Side-chain substitutions in a minibinder against an N-acetyltransferase domain-containing protein

The starting design is a 65-residue minibinder that meets its target, an N-acetyltransferase domain-containing protein, with a helical body and an extended tail. All structures and outcomes described here are computed, not measured.

Target sequence: MHLTFETTDNPDPKDERFIETHLSAFNDADVGASGKRQLSVFVRDGTGTVAAGISGYTAWGWLYVQRLWVSESLRGQRMAGRMLEQAEREAIARGCHGAFIDTFNPSAAKAYLRQGYHPFGALDDFPAGRSRIFLQKRLGEGSGRR

Starting binder sequence: NEFDYPEEEFLAVLEAHEGGSVSPEEAREMVRFFIELARKLGWTKANLKALLASDDPFLKVPAKQ

Backbone model:
Amino acid sequence: MHLTFETTDNPDPKDERFIETHLSAFNDADVGASGKRQLSVFVRDGTGTVAAGISGYTAWGWLYVQRLWVSESLRGQRMAGRMLEQAEREAIARGCHGAFIDTFNPSAAKAYLRQGYHPFGALDDFPAGRSRIFLQKRLGEGSGRR
Amino acid sequence: NEFDYPEEEFLAVLEAHEGGSVSPEEAREMVRFFIELARKLGWTKANLKALLASDDPFLKVPAKQ
């Protein structure tokens, strides 16, 4: 078989969908459907404007918190932990047993440690001069259920 | 020495700030983690104390030089 290697920063969307579809089919057959669902927590002020939030998803029994932001007016009120608590509650209701988050912001990492997340890995210089910390937390009471 | 990180000094700072919101074991684990990070990134004691005494998840801290 003659093979050609193409490296591109502008891939055809059809080719992207092709590999996604085939990987998903393999994974579904191997370990079952991911059950991927978006999960967001929004804190809104009196005008309805978002003042803090979490975005991410649940899949394969895990919550991934992709983004967390708190407006300057809400900082210092432990809002990160309060939002994480809401996201964790929803993830538990979905049947998740774990959550993870990554950050290169040491102050954000402190908020996550306080919420019961534990470091499990790090990547140095991602970005340069920072350490990107990966943290995880076991969710739910479910280990004891039949 | 501004780069010396005695664990008990920083534990006192964190526990005073948290007011019991974390267990003693959790507090010690947090302090040890941030001491290790501070060594890696070259923080002063003052930088570490400011982080441990803050609830701001976007408090600016120094990057490694």

The binder's second helix lays Met30, Phe33, Phe34 and Leu37 along the target helix that includes Pro106, Lys110 and Leu113, while backbone groups in and just after its third helix hydrogen-bond to target Lys110. Binder Glu18 and Asp55 form salt bridges with target Arg78, and binder Lys40 pairs with target Asp124. The tail runs past target Trp69 and Ser107 to Gly129 and Arg130. Each mutant carries substitutions in the binder and is compared with the current lead, the best design up to that point.

1. Modeling suggests that, upon p.Asp55Glu, the binder loses much of its affinity for the target. Glutamate, like the original aspartate, lies against target Gly76 and Arg78 and forms a salt bridge with the arginine. Elsewhere, binder Pro57 gains a backbone hydrogen bond to target Asn105, but binder Met30 and Leu51 no longer rest against target Lys110. The extra methylene may force the loop to shift to preserve the ion pair. The starting design remains the current lead.

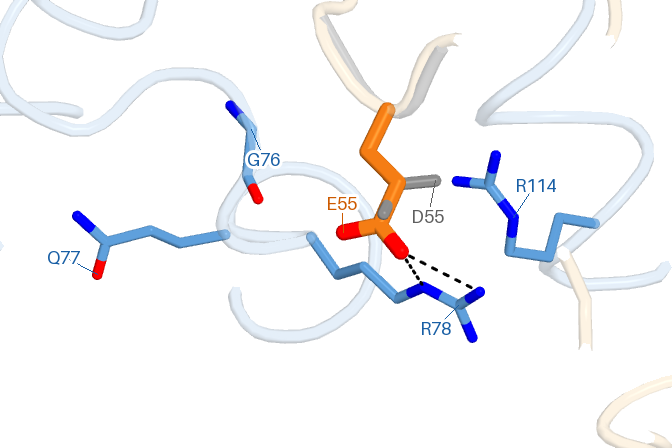
The p.Asp55Glu substitution near target Gly76, Arg78 and Arg114, with the old side chain gray, the new one orange and target residues blue. Only one of the repeated predictions is pictured each time, with dashes for its possible hydrogen bonds; the text counts only contacts that most of the models share.

2. The predicted effect of p.His17Tyr/p.Phe33Leu on affinity is strongly detrimental. In the current lead, His17 of the first helix only grazes target Arg78 and Lys110, whereas Phe33 of the second helix covers target Leu113, Pro119 and Ile133. The mutant cannot be placed reliably on the target. Leucine may be too small for that nonpolar patch, but the tyrosine could also be responsible. Neither is kept.

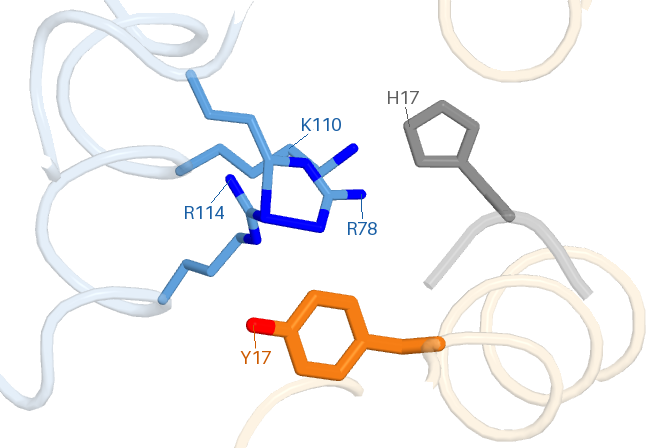
The p.His17Tyr substitution, laid onto the earlier design's pose, near target Arg78, Lys110 and Arg114.

3. In the model, p.Glu29Gln/p.Leu41Tyr strengthens the interface. Both positions lie in the second helix. Leu41 scarcely reaches target Gly129, but the longer tyrosine lies against target Arg130 and hydrogen-bonds to the backbone of Ser131. Binder Lys40 also gains a hydrogen bond to that serine. Glu29 only brushes target His118, and glutamine makes no lasting contact. The contacts point toward the tyrosine, although the substitutions are not separated. Both enter the current lead.

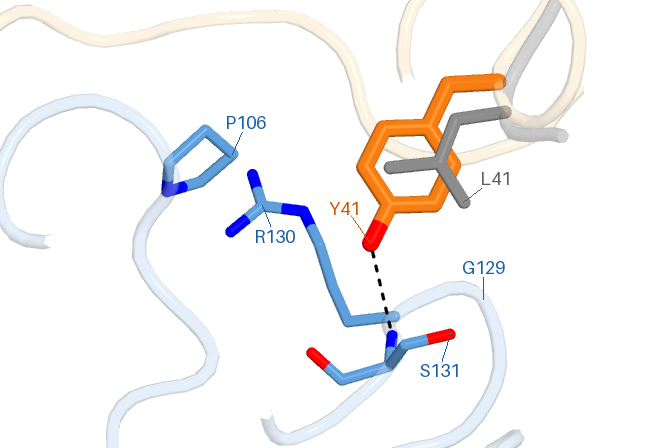
The p.Leu41Tyr substitution beside target Gly129, Arg130 and Ser131.

4. Against the current lead, p.Leu14Val/p.Phe58Leu is predicted to bind more weakly. Phe58, in the tail, spans target Trp69, Val70 and Arg75, while leucine reaches only the tryptophan. In the first helix, valine gives up the faint contact of Leu14 with target Lys110. Binder Glu18 gains a salt bridge to that lysine, but binder Leu51 loses its backbone hydrogen bond to it. Reduced coverage at position 58 is a plausible, unproven cause, and the pair is dropped.

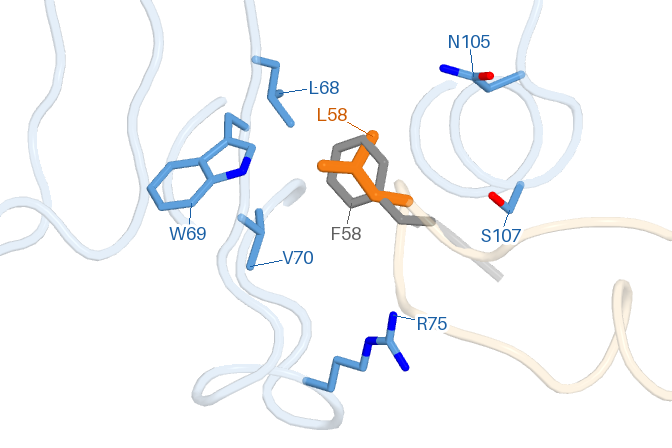
The p.Phe58Leu substitution among target Leu68, Trp69, Val70 and Arg75.

5. Upon p.Leu52Asn/p.Leu59Tyr, the binder's modeled affinity falls sharply. Both leucines engage the target through their backbones, Leu52 in the third helix bonding to target Lys110 and Leu59 in the tail to target Ser107. The mutant has no dependable bound arrangement, so new contacts cannot explain the result. A polar asparagine might unsettle the helix that presents the first of these bonds, though the tyrosine cannot be excluded. Both leucines stay.

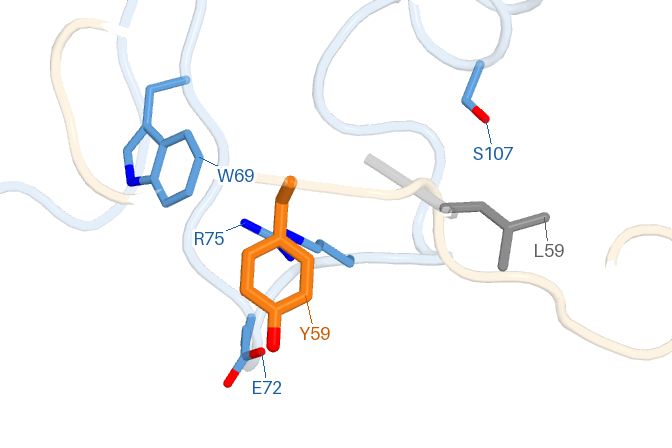
The p.Leu59Tyr substitution, laid onto the earlier design's pose, near target Trp69, Arg75 and Ser107.

6. For p.Leu14Arg/p.Phe33Leu/p.Ser54Arg, the expected effect on affinity is severely detrimental. Again, no trustworthy complex emerges. Leu14 and Ser54 both lie by target Lys110, the serine bonding to it through the backbone, so arginines here could meet charge repulsion. The mutant also removes the ring that covers target Leu113, Pro119 and Ile133. Sharing p.Phe33Leu with mutant 2 makes that substitution suspect without isolating it. None is carried forward.

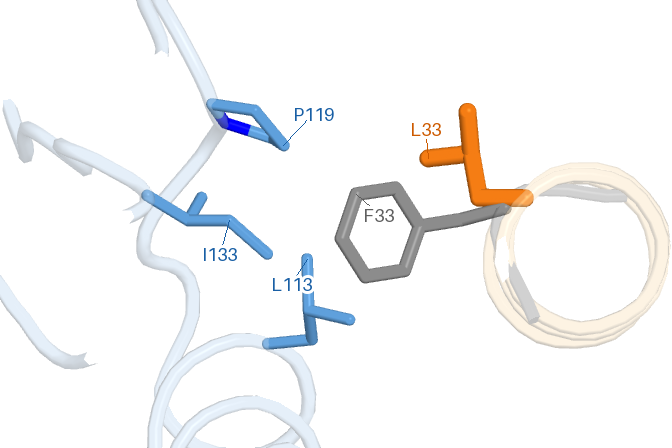
The p.Phe33Leu substitution, laid onto the earlier design's pose, facing target Leu113, Pro119 and Ile133.

7. The model indicates that p.Leu14Tyr leaves the interface about as strong as before. Where leucine merely skims target Lys110, the tyrosine ring settles against it, and binder Leu37 trades contact with target Ile133 for Pro106. Aromatic rings suit the aliphatic stem of lysine, but this contact is apparently too peripheral to matter. The current lead keeps Leu14.

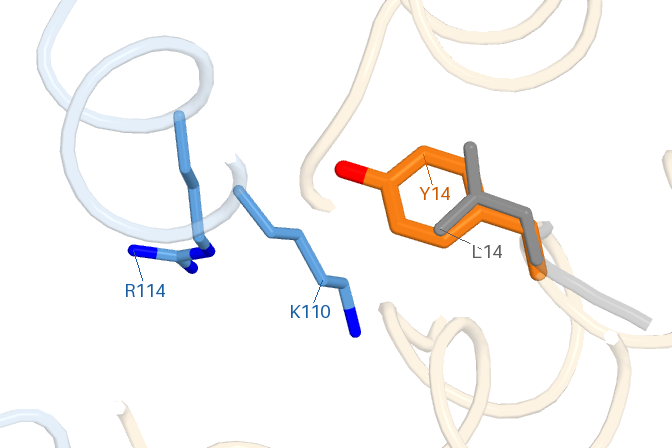
The p.Leu14Tyr substitution near target Lys110 and Arg114.

8. Compared with the current lead, p.Glu26Arg is a stronger binder in prediction. Glu26, in the second helix, has no persistent partner on the target. Arginine reaches target Gly116 and His118 and hydrogen-bonds to the histidine and to the backbones of target Leu113 and Tyr117. Its long side chain and guanidinium donors probably suit the backbone carbonyls exposed where the target helix ends, which glutamate cannot satisfy. This single substitution joins the current lead.

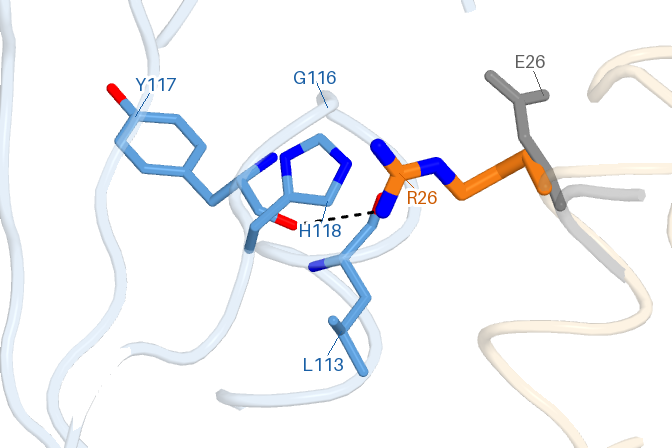
The p.Glu26Arg substitution beside target Leu113, Gly116, Tyr117 and His118.

9. Modeling suggests that, with p.Lys40Arg/p.Val61Ser/p.Lys64Ser, the binder loses a great deal of affinity. Arg40, in the second helix, keeps the salt bridge to target Asp124 but lacks the lysine's hydrogen bond to target Ser131. In the tail, Val61 touches target Pro106 and bonds through its backbone to Arg130, and Lys64 pairs with the backbone of target Gly129. Neither serine holds on to the target. Release of the tail may explain the loss, though the blame cannot be apportioned. All are discarded.

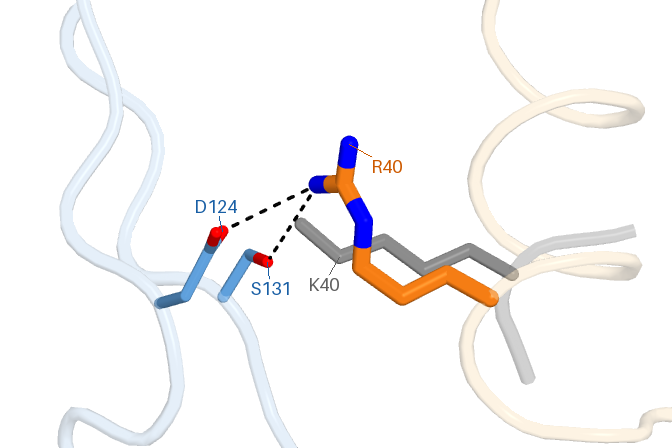
The p.Lys40Arg substitution near target Asp124 and Ser131.

10. The computed effect of p.Asp55Glu, now alongside Arg26, Gln29 and Tyr41, is strongly detrimental. Glutamate again preserves the contacts with target Gly76 and Arg78, including the salt bridge, and binder Ala63 slips away from target Arg130. So small a change in contacts does not explain the penalty. Its recurrence suggests that this loop needs the shorter geometry of aspartate, which is retained.

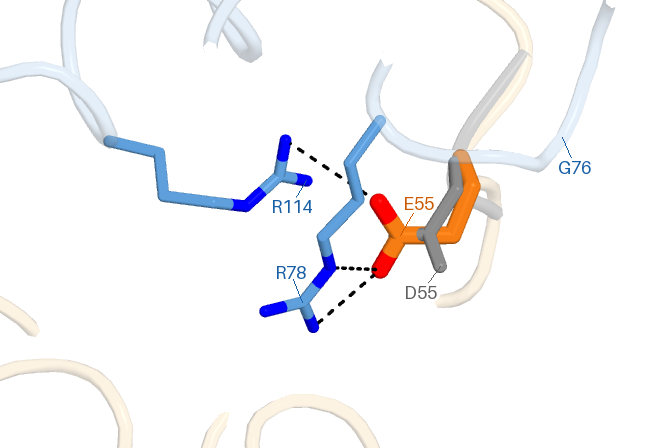
The p.Asp55Glu substitution beside target Gly76, Arg78 and Arg114.

11. According to the model, p.Gln29Glu/p.Leu59Phe leaves the strength of the interface essentially intact. Glutamate turns a glancing contact with target His118 into a hydrogen bond, and Phe59 keeps the backbone bond to target Ser107. However, binder Val61 and Ala63 lose their hold on target Arg130, and the valine also leaves target Pro106. Gains and losses may cancel. Position 59 evidently can accept a ring, so ring bulk alone is unlikely to explain mutant 5. The current lead stands.

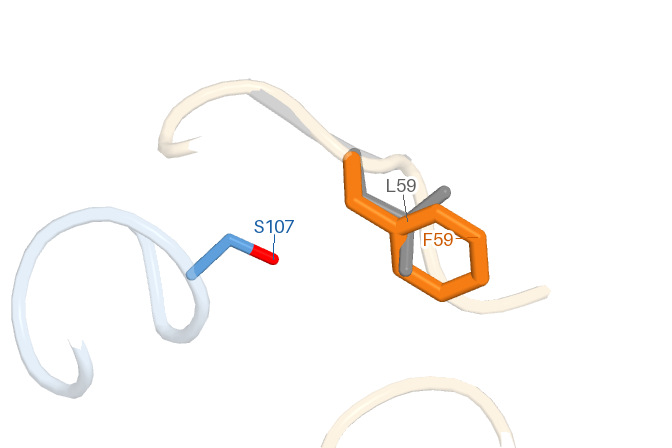
The p.Leu59Phe substitution next to target Ser107.

12. Relative to the current lead, p.Lys60Pro is expected to be weaker. Neither residue makes steady contact with the target, but the neighbors respond. Binder Phe58 gains target Leu68, while binder Val61 and Lys64 lose their backbone hydrogen bonds to target Arg130 and Gly129. Proline restricts backbone rotation and probably steers the rest of the tail off its path. Lys60 stays.

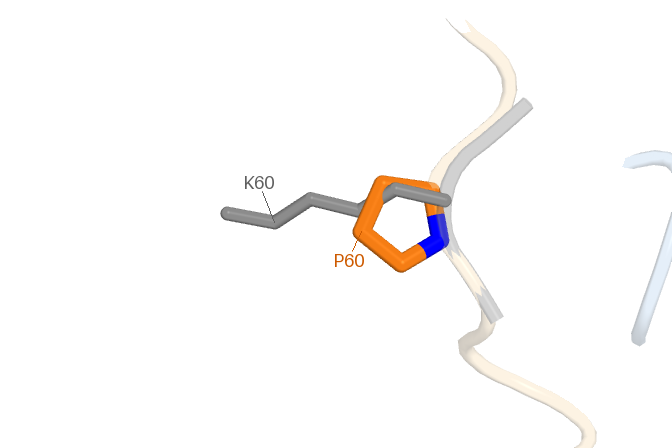
The p.Lys60Pro substitution, with no target residue close enough to be drawn.

13. Upon p.Pro57Asp, the binder is predicted to lose affinity heavily. Aspartate keeps this loop position's backbone pairing with target Ala108, exchanges a backbone bond to target Asn105 for one to Ser107, and adds hydrogen bonds to the backbones of target Met79 and Ala80. Farther along, binder Lys64 loses its backbone bond to target Gly129. The cost of burying a charge and giving up proline's rigidity may outweigh the new bonds. Pro57 is retained.

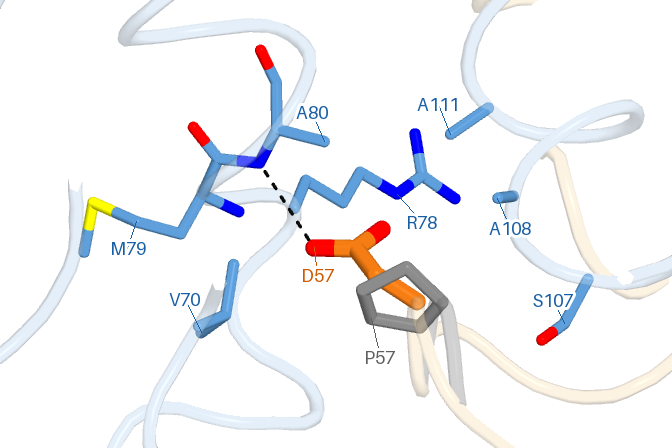
The p.Pro57Asp substitution among target Met79, Ala80, Ser107 and Ala108.

14. The modeled effect of p.Ser21Glu/p.Leu37Phe on affinity is detrimental. Loop residue Ser21 hydrogen-bonds to target Arg78, whereas glutamate, despite its complementary charge, hardly reaches target Arg78 or Arg114. Leu37 lightly touches target Pro106 and Ile133, and phenylalanine presses against Ser131 and Ile133. Binder Lys40 meanwhile loses its bond to target Ser131, perhaps crowded by the ring. Either substitution could be responsible, and neither is adopted.

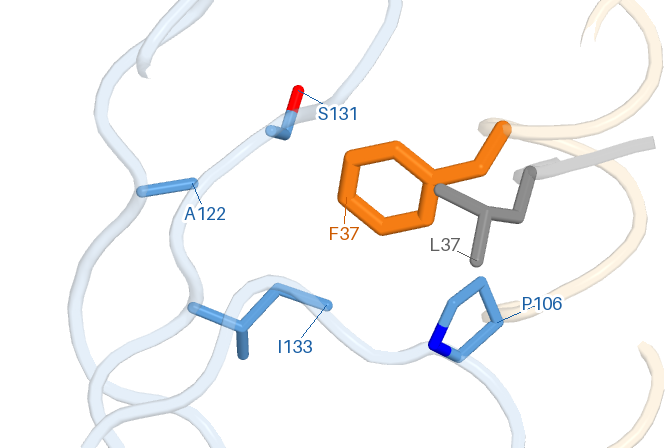
The p.Leu37Phe substitution near target Pro106, Ser131 and Ile133.

15. In the model, p.Asn47Gln leaves the interface about as strong as it was. This third-helix position makes no sustained contact with the target as either residue, and no contacts change elsewhere. Lengthening an amide side chain away from the interface appears to matter little. The current lead is unchanged.

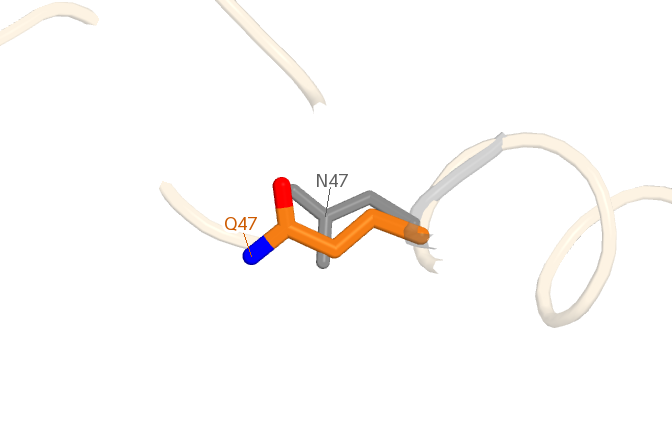
The p.Asn47Gln substitution, with no target residue near enough to be shown.

16. Set against the current lead, p.Phe34Val/p.Asp55Tyr is computed to be far weaker. Phe34, in the second helix, rests on target Pro106, Lys110 and Leu113, and valine loses all of these contacts. Tyr55 still lies by target Gly76 and Arg78, but offers the arginine a neutral hydrogen bond in place of a salt bridge. Lost nonpolar packing and lost charge pairing could each contribute. Both substitutions are dropped.

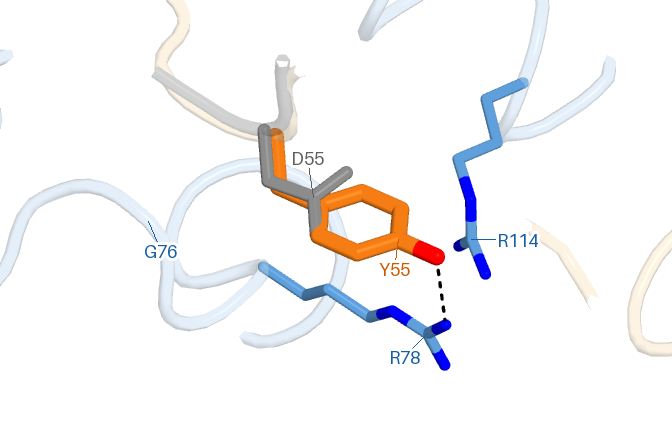
The p.Asp55Tyr substitution near target Gly76, Arg78 and Arg114.

17. Modeling suggests that, upon p.Gln29Met/p.Asn47Gln/p.Ala63Ser, the binder gains affinity. Gln29 only grazes target His118, while methionine extends the second helix's nonpolar face onto target Leu113. In the tail, Ser63 keeps alanine's contact with target Arg130 and adds a hydrogen bond to it, and binder Phe58 gains target Leu68. Gln47 remains away from the target. Since it is neutral alone, the gain probably comes from Met29, Ser63 or both. All three are kept.

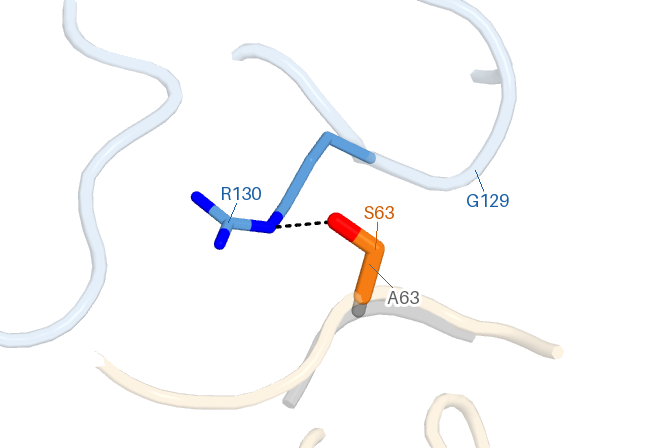
The p.Ala63Ser substitution beside target Gly129 and Arg130.

Mutant 17 is the best design overall. It differs from the start by p.Glu26Arg/p.Glu29Met/p.Leu41Tyr/p.Asn47Gln/p.Ala63Ser and is predicted to bind far better, with a confidently modeled interface.

Final binder sequence: NEFDYPEEEFLAVLEAHEGGSVSPERARMMVRFFIELARKYGWTKAQLKALLASDDPFLKVPSKQ

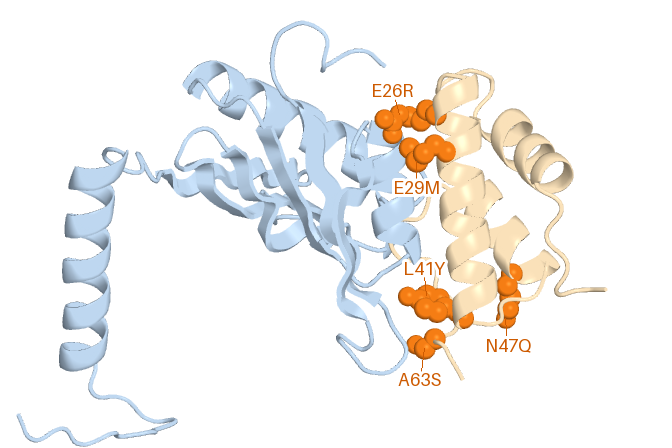
The final complex, with the target pale blue, the binder pale orange and side chains that differ from the start shown as orange spheres.

The predictions favor a binder that covers target Pro106, Lys110, Leu113 and Ile133 with large nonpolar side chains: phenylalanines at binder positions 33 and 34, supported by methionines at 29 and 30. They likewise favor phenylalanine at 58, against target Trp69. Every mutant that shrinks one of these rings fares worse, although always in the company of other substitutions.

Around this core, the predictions favor polar groups of the right reach. The clearest cases are arginine at binder position 26, for the target backbone at Leu113 and Tyr117, and aspartate at 55, for target Arg78. Tyrosine at 41 and serine at 63, both beside target Arg130, belong to improved combinations, while binder Glu18, Ser21 and Lys40 maintain polar contacts at the edges.

Finally, the predictions favor a tail that keeps proline at 57 and preserves its backbone bonds to target Ala108, Gly129 and Arg130. They argue against glutamate at 55, aspartate at 57 and proline at 60 and, less directly, against serines at 61 and 64 or added positive charge beside target Lys110.